Hemerythrin is an oxygen-carrying protein that holds a pair of iron atoms inside a helical bundle. The site addressed here was a stretch of its helical surface, and the binder was a 75-residue minibinder. All structures and binding effects described below were predicted by computation, not measured.

Target sequence: MSLINWNDTYSVRIKVLDNQHKKLVDTINLLYDAMKQGKSNEVLSKIIFDLIAYTKTHFQSEEDLFEKYSYPNKLQHKKEHDDFVNSVGKFYEDFQNKRAGLSLEIMNFLTNWLTKHIKGSDKAYSKFMNEQGIY

Starting binder sequence: SIKKLVKMLRENLKKVKKYEKKGKKRETKIYALYAAIIAYMIEQERKKKGGKGEELISEKELKEIMKYLKKFIKQ

Predicted complex (target, then binder):
């Protein structure tokens, strides 16, 4: 049973961005399932790999749109992205140092990101971008 | 496969150098993290396969790469 089931409340009404958000939800569910089985250490490298891939493609996708259409809140949004990258860097370092509790820390971070960034900051740009013809 | 991972590592190392020269700190860090986790995956695959793949990239070269990447990950 998945921790998070994708539904329309997550949608930013832009297909390519929704698909990228779904990949993050898949990462959360993978970590959750591994934690339930006591196997989170076996998947941590994949989780971190997936988070890095998310920063590499998704943040660029959003920020390219913000620049192209001059989204008014683009600087604050980029700061949230910068903070995410710094957090992934810390997760990578903690992973290399084999620190205890890393899987729970990553899970708490990602669930907060989903609720505050994806369902908050990302949904805030939906109307603006749809008015530009972006779906 | 180890061969595919080594190719990905070298491609991402080129990106690290490219974005560093351009002064793009966030991009440099992202590609450095990506290269670093790929290097970790190469080491894990080699352990599973009894050290196969040394001719594609030596353990010494992997350690030097990880040391090089560390400075961008910590910035």
């Amino acid at each position: 049973m998945s921790l998070i089931n994708w539904n329309d409340t997550y949608s930013v009404r832009i297909k390519v961005l929704d698909n990228q958000h779904k990949k993050l939800v898949d990462t959360i569910n993978l970590l959750y399932d591994a934690m339930k089985q006591g196997k989170s250490n076996e998947v941590l490298s994949k989780i971190i790999f997936d988070l890095i891939a998310y920063t590499k493609t998704h943040f660029q996708s959003e920020e390219d749109l913000f620049e192209k259409y001059s989204y008014p809140n683009k600087l604050q949004h980029k700061k949230e992205h910068d903070d995410f990258v710094n957090s992934v860097g810390k997760f990578y370092e903690d992973f290399q140092n084999k620190r205890a509790g890393l899987s729970l820390e990553i899970m708490n971070f990602l669930t907060n990101w989903l609720t505050k960034h994806i369902k908050g900051s990302d949904k805030a740009y939906s109307k603006f971008m749809n008015e530009q013809g972006i779906y | 496969s180890i061969k595919k991972l080594v190719k990905m590592l070298r491609e991402n190392l080129k990106k690290v150098k490219k974005y560093e020269k351009k002064g793009k700190k966030r991009e440099t860090k992202i590609y450095a993290l990506y290269a670093a986790i790929i290097a970790y995956m190469i080491e894990q695959e080699r352990k599973k396969k009894g050290g196969k793949g040394e001719e594609l990239i030596s353990e010494k070269e992997l350690k030097e790469i990880m040391k090089y990447l560390k400075k961008f990950i910590k910035q």

The site ran from a largely nonpolar patch, including target F49, I52, V85 and Y92, to the acidic target residues E63 and D82. The starting binder laid helix 2 along it, with further contacts from helices 1 and 4. Each mutant was compared with the parent, meaning the best design up to that point.

## Mutant 1: Y40V+I73N

Binder Y40 lay against target S45 and F95, and I73, in helix 4, against target Y92 and E93. Changing both brought a large predicted loss. V40 reached only F95, while N73 hydrogen-bonded to E93 but left Y92. New contacts from binder Q44 to target S45 and binder L69 to target Y92 did not compensate. Reduced nonpolar coverage may explain the result, though neither edit was isolated.

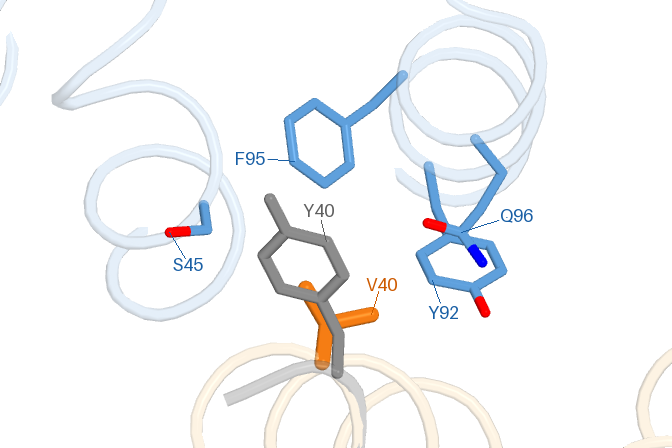
Y40V near target S45, Y92, F95 and Q96, with the old side chain gray, the new one orange and target residues blue. Here and below, any dashes link polar atoms that lie close in one sampled model; the text goes by what most predictions agree on, which may be fewer bonds.

## Mutant 2: L33F

Binder L33, midway along helix 2, nestled among target I52, G89 and Y92. With phenylalanine there, predicted binding was sharply reduced, and no reliable bound arrangement emerged. The hollow over G89, which has no side chain, probably suited leucine's shape better than a rigid ring.

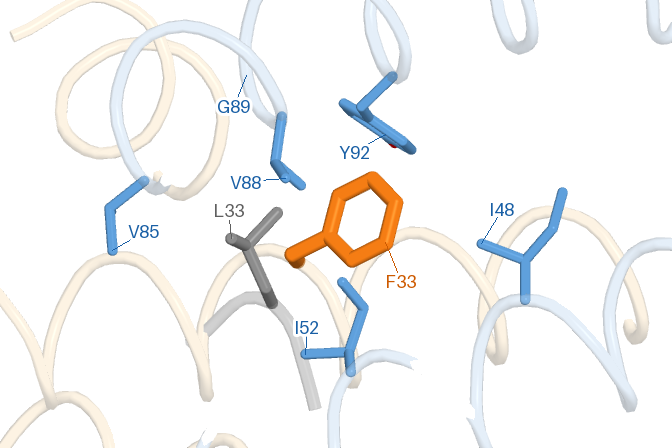
L33F with target I52, V85, G89 and Y92.

## Mutant 3: L33A+I38L

This mutant shortened L33, the contact with target I52, G89 and Y92, and altered binder I38, which only grazed target F49. The pair was expected to hurt badly, and the binder could not be placed with confidence. Alanine probably left the hollow unfilled, although I38L may have contributed.

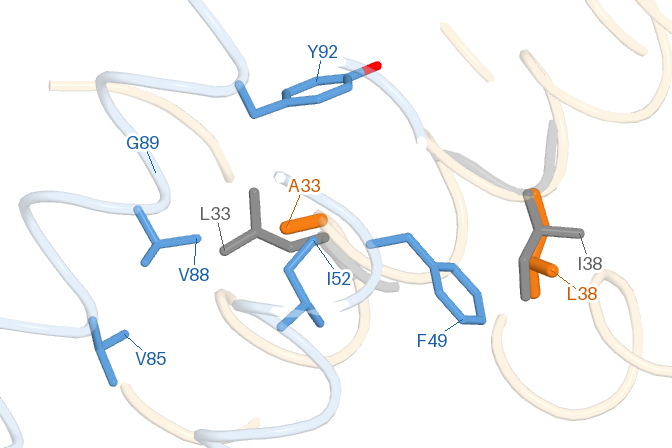
L33A+I38L with target F49, I52, G89 and Y92.

## Mutant 4: I37W+M41K

Binder I37 touched target S45, I48, F49, I52 and Y92, while M41, a turn farther along, rested on F49. Predicted affinity decreased. W37 kept F49 and hydrogen-bonded to the backbone of S45, but gave up I48, I52 and Y92. K41 found no lasting partner, and binder M8 lost F49. The hydrogen bond seemed a poor exchange for so much nonpolar packing.

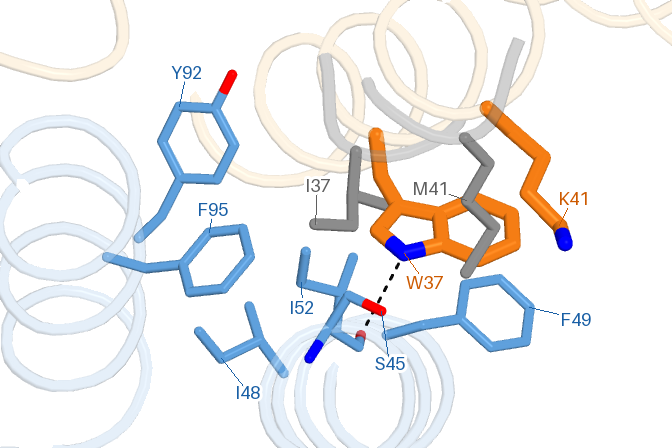
I37W+M41K with target S45, I48, F49, I52 and Y92.

## Mutant 5: L33M+A36E

Both edited binder residues touched target Y92, with L33 also meeting I52 and G89. The outcome was a large predicted loss, with no dependable model of the complex. Methionine lacks leucine's branching, and glutamate would bring bulk and charge close to the tyrosine ring, so either could have spoiled the fit.

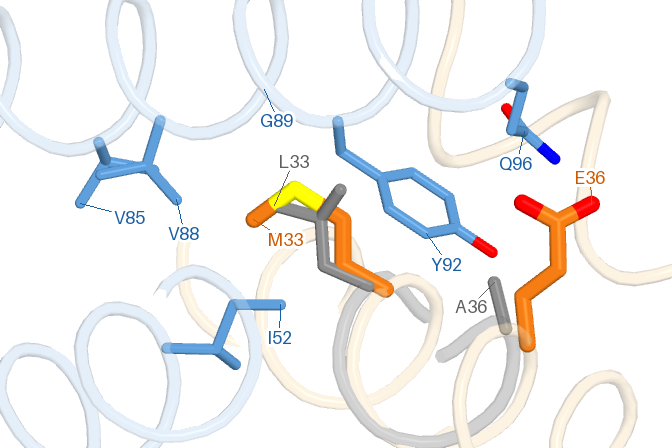
L33M+A36E with target I52, G89, Y92 and Q96.

## Mutant 6: A36G+G53I

Binder A36 sat against target Y92, whereas binder G53, in helix 3, had no persistent target contact. Predicted binding was improved, and this mutant became the parent. G36 only brushed target Y92 and Q96, and I53 stayed off the interface, so the contacts did not explain the gain. Glycine may have made room for Y92, or isoleucine may have steadied the binder's fold.

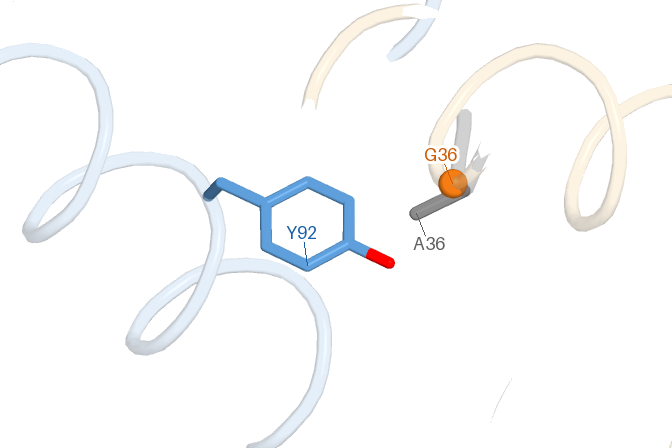
A36G beside target Y92.

## Mutant 7: I30M+Y40F

In the new parent, binder I30 met target K56 and V85, and Y40 still met S45 and F95. These edits were expected to reduce affinity greatly. M30 kept V85 but exchanged K56 for T55, while F40 retained the tyrosine's partners. Such modest shifts did not account for the size of the drop, though the branching at 30 or the hydroxyl at 40 may have mattered.

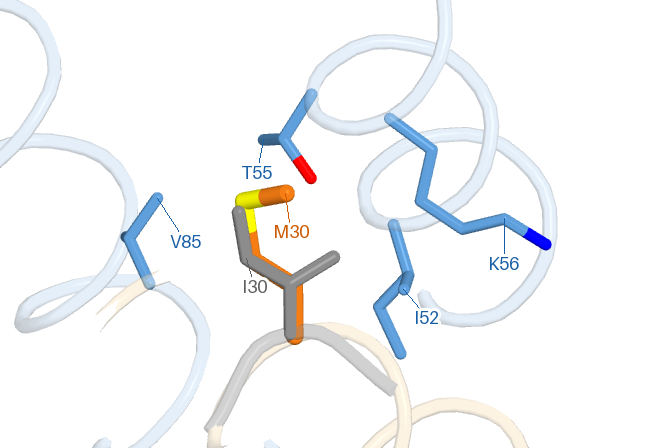
I30M with target I52, T55, K56 and V85.

## Mutant 8: K74Y

Binder K74, in helix 4, made only glancing contact with target E93. Tyrosine in its place gave a predicted loss. Y74 lay against E93, but the neighboring binder I73 lost its own contact with that residue. The ring may have displaced useful packing, and it also removed a positive charge near an acidic side chain.

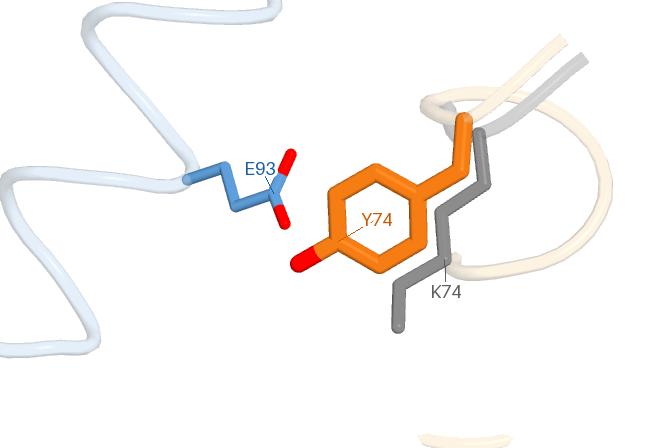
K74Y beside target E93.

## Mutant 9: E11K+K74F

Binder E11, in helix 1, had no regular target partner, and K74 lightly touched target E93. Predicted affinity decreased steeply. K11 stayed clear of the target, while F74 met Y92 and E93. Binder I73 moved from those residues to G89, and binder K29 lost V85, although binder I30 gained T55 and L69 gained Y92. As with tyrosine, a ring at 74 appeared to disturb I73, but the charge reversal at 11 could have added to the damage.

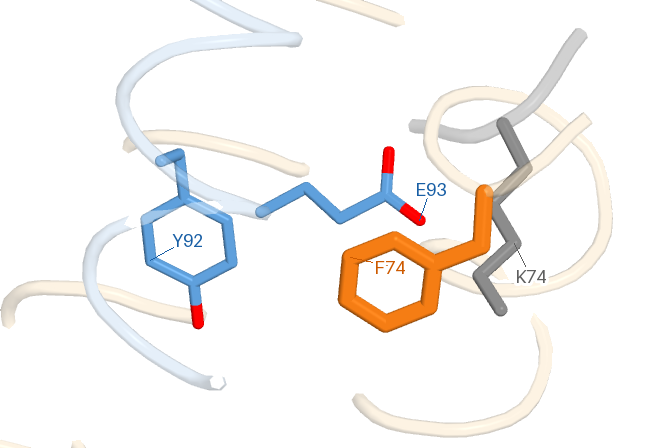
K74F with target Y92 and E93.

## Mutant 10: K29R+L33N

Binder K29 leaned on target V85 and hydrogen-bonded to N86, a helical turn from where L33 met I52, G89 and Y92. Together the edits were expected to hurt severely, and the binder's placement became uncertain. Burying asparagine's polar amide in a nonpolar hollow was the likelier cause, since arginine preserved the charge at 29.

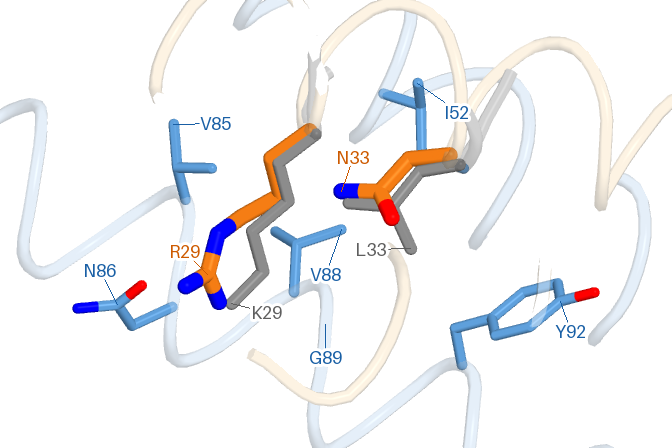
K29R+L33N superimposed on the parent's pose, with target I52, V85, N86, G89 and Y92.

## Mutant 11: R26H

Binder R26 formed salt bridges with target E63 and D82 and lay against D82 and V85, with the like-charged target K78 nearby. Histidine alone produced a large predicted loss and left no convincing pose. Being shorter and mostly uncharged, it probably could not bridge the acidic residues.

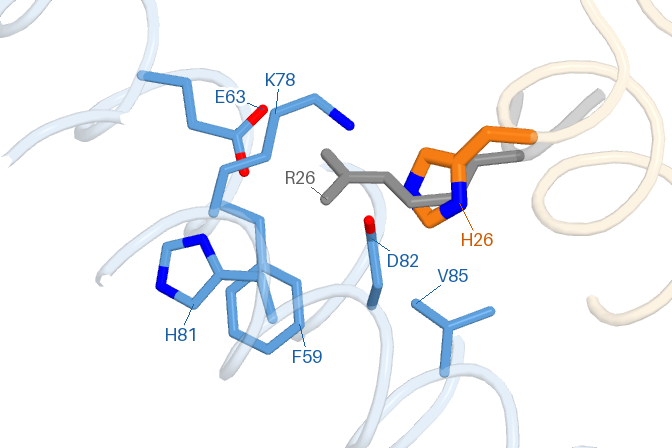
R26H overlaid on the parent's pose, with target E63, K78, D82 and V85.

## Mutant 12: R26A+L33W

These edits replaced binder R26, the partner of target E63, D82 and V85, and L33, the partner of I52, G89 and Y92. Predicted binding was greatly reduced, and the complex could not be modelled reliably. Alanine cannot make salt bridges and tryptophan was probably too large for the hollow, so either might have sufficed.

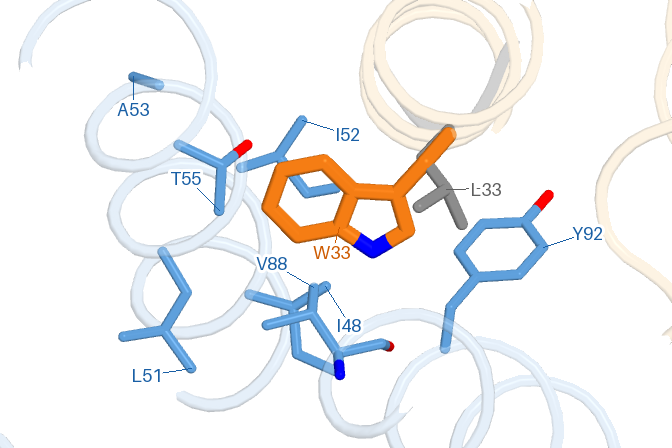
L33W superimposed on the parent's pose, with target I48, I52, T55, V88 and Y92.

## Mutant 13: K15E+Y34F

Binder K15, in helix 1, made no sustained target contact, while Y34 spread across target F49, I52, A53 and K56. The combination was expected to reduce affinity sharply and yielded no trustworthy pose. Although phenylalanine kept the ring, the missing hydroxyl may have mattered. Reversing the charge at 15 could equally have unsettled the binder.

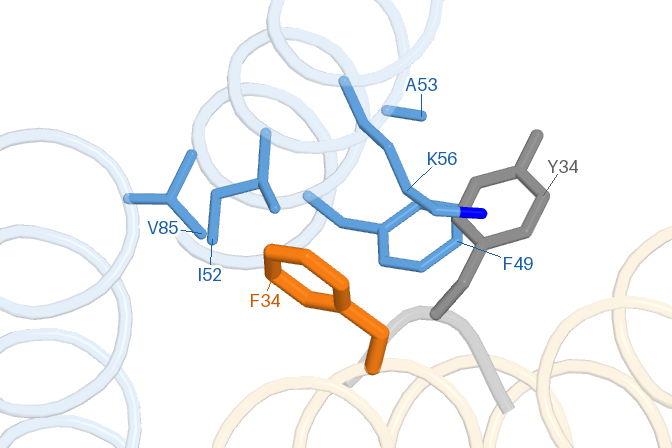
Y34F with target F49, I52, A53 and K56.

## Mutant 14: R26L

Leucine took the place of binder R26, which paired with target E63 and D82 and touched V85. Predicted affinity decreased markedly, and no well-defined pose remained. Leucine could in principle pack against V85, but offers nothing to carboxylates. Together with R26H, this suggested that arginine's charge and reach were both useful here.

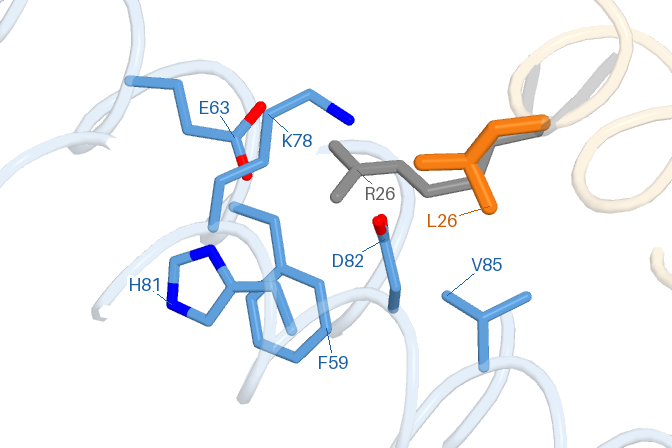
R26L overlaid on the parent's pose, with target F59, E63, D82 and V85.

## Mutant 15: Y34R

This time binder Y34, which covered target F49, I52, A53 and K56, was changed alone. The predicted loss was large, and the binder had no clear position on the target. Arginine probably substituted poorly for a flat ring on this nonpolar surface, and may also have been repelled by K56.

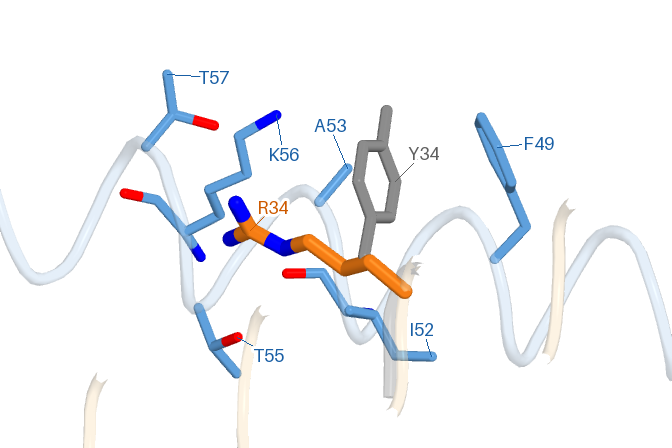
Y34R superimposed on the parent's pose, with target F49, I52, A53 and K56.

## Mutant 16: M41F

In the parent, binder M41 rested against target S45 and F49. Phenylalanine was expected to enhance affinity, and this mutant became the parent. F41 kept the same partners. Elsewhere, binder I30 gained target T55, while binder M8, Y34 and I37 lost target F49, A53 and S45, respectively. The benefit therefore seemed to lie in the quality of packing, plausibly that of a rigid aromatic ring against F49.

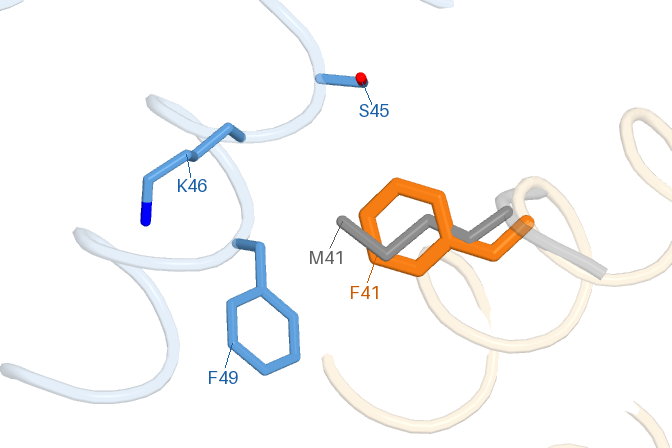
M41F with target S45, K46 and F49.

## Mutant 17: N12Y+F41L

Binder N12, in helix 1, skimmed target K56, and the newly adopted F41 lay on S45 and F49. Predicted binding was reduced. Y12 had no stable contact, and L41 lost F49 and only grazed S45. Binder Y34 regained target A53, but binder I37 lost I52. Leucine probably covered F49 less well than phenylalanine or methionine had, although N12Y could have shared the blame.

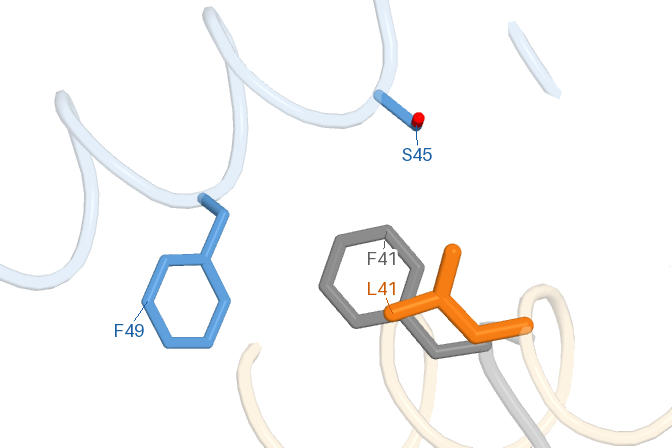
F41L with target S45 and F49.

## Mutant 18: K4E+Q44E

Neither binder K4, in helix 1, nor Q44, in helix 2, engaged the target consistently. Predicted binding was essentially unchanged, and the parent was retained. Neither glutamate picked up a lasting contact, which probably explained why the added negative charge was tolerated.

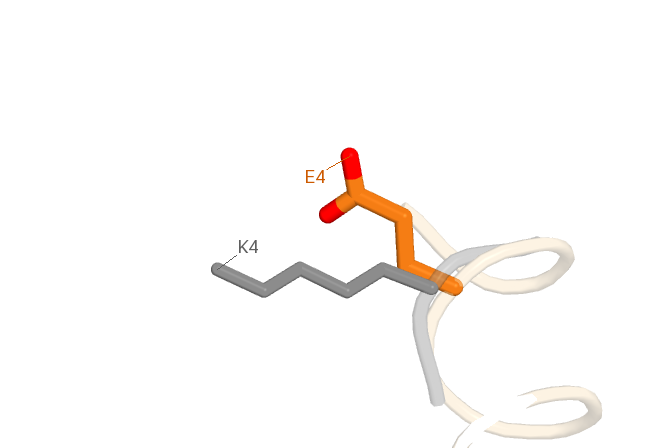
K4E, with no target residue near enough to be shown.

## The resulting design

The best design was mutant 16, carrying A36G+G53I+M41F. Its interface was modelled with confidence, and its predicted binding was improved over the start.

Final binder sequence: SIKKLVKMLRENLKKVKKYEKKGKKRETKIYALYAGIIAYFIEQERKKKGGKIEELISEKELKEIMKYLKKFIKQ

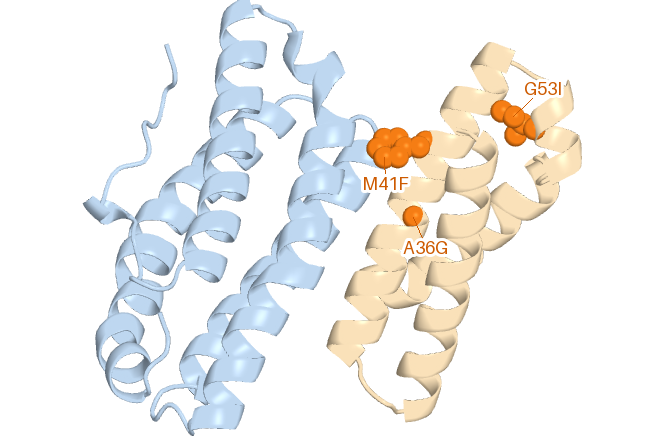
The final complex, with the target pale blue, the binder pale orange and side chains that differ from the start as orange spheres.

## What the target wants

The predictions favored an interface carried by binder helix 2, with a charged anchor at one end and closely fitted nonpolar side chains along its length. They called for arginine at 26, bridging target E63 and D82, leucine at 33, among I52, G89 and Y92, and tyrosine at 34, across F49, I52 and K56. Each of these positions gave a large predicted loss when edited alone. At 41, an aromatic ring against target F49 was preferred, and phenylalanine there was the only gain traced to a single edit.

Evidence elsewhere came mostly from paired edits and was less certain. It favored keeping branched nonpolar residues at binder 30, 37 and 73, K29 for its hydrogen bond to target N86, and Y40 against target S45 and F95. A small residue suited binder 36, beside target Y92, though glycine's contribution was never separated from that of G53I.

The predictions argued against removing the charge at 26, reshaping the side chain at 33, adding charge at 34 or trading nonpolar packing for a hydrogen bond. They also favored lysine over an aromatic ring at binder 74, near target E93. Binder positions 4 and 44 tolerated glutamate together, but not every edit away from the interface could be assumed harmless.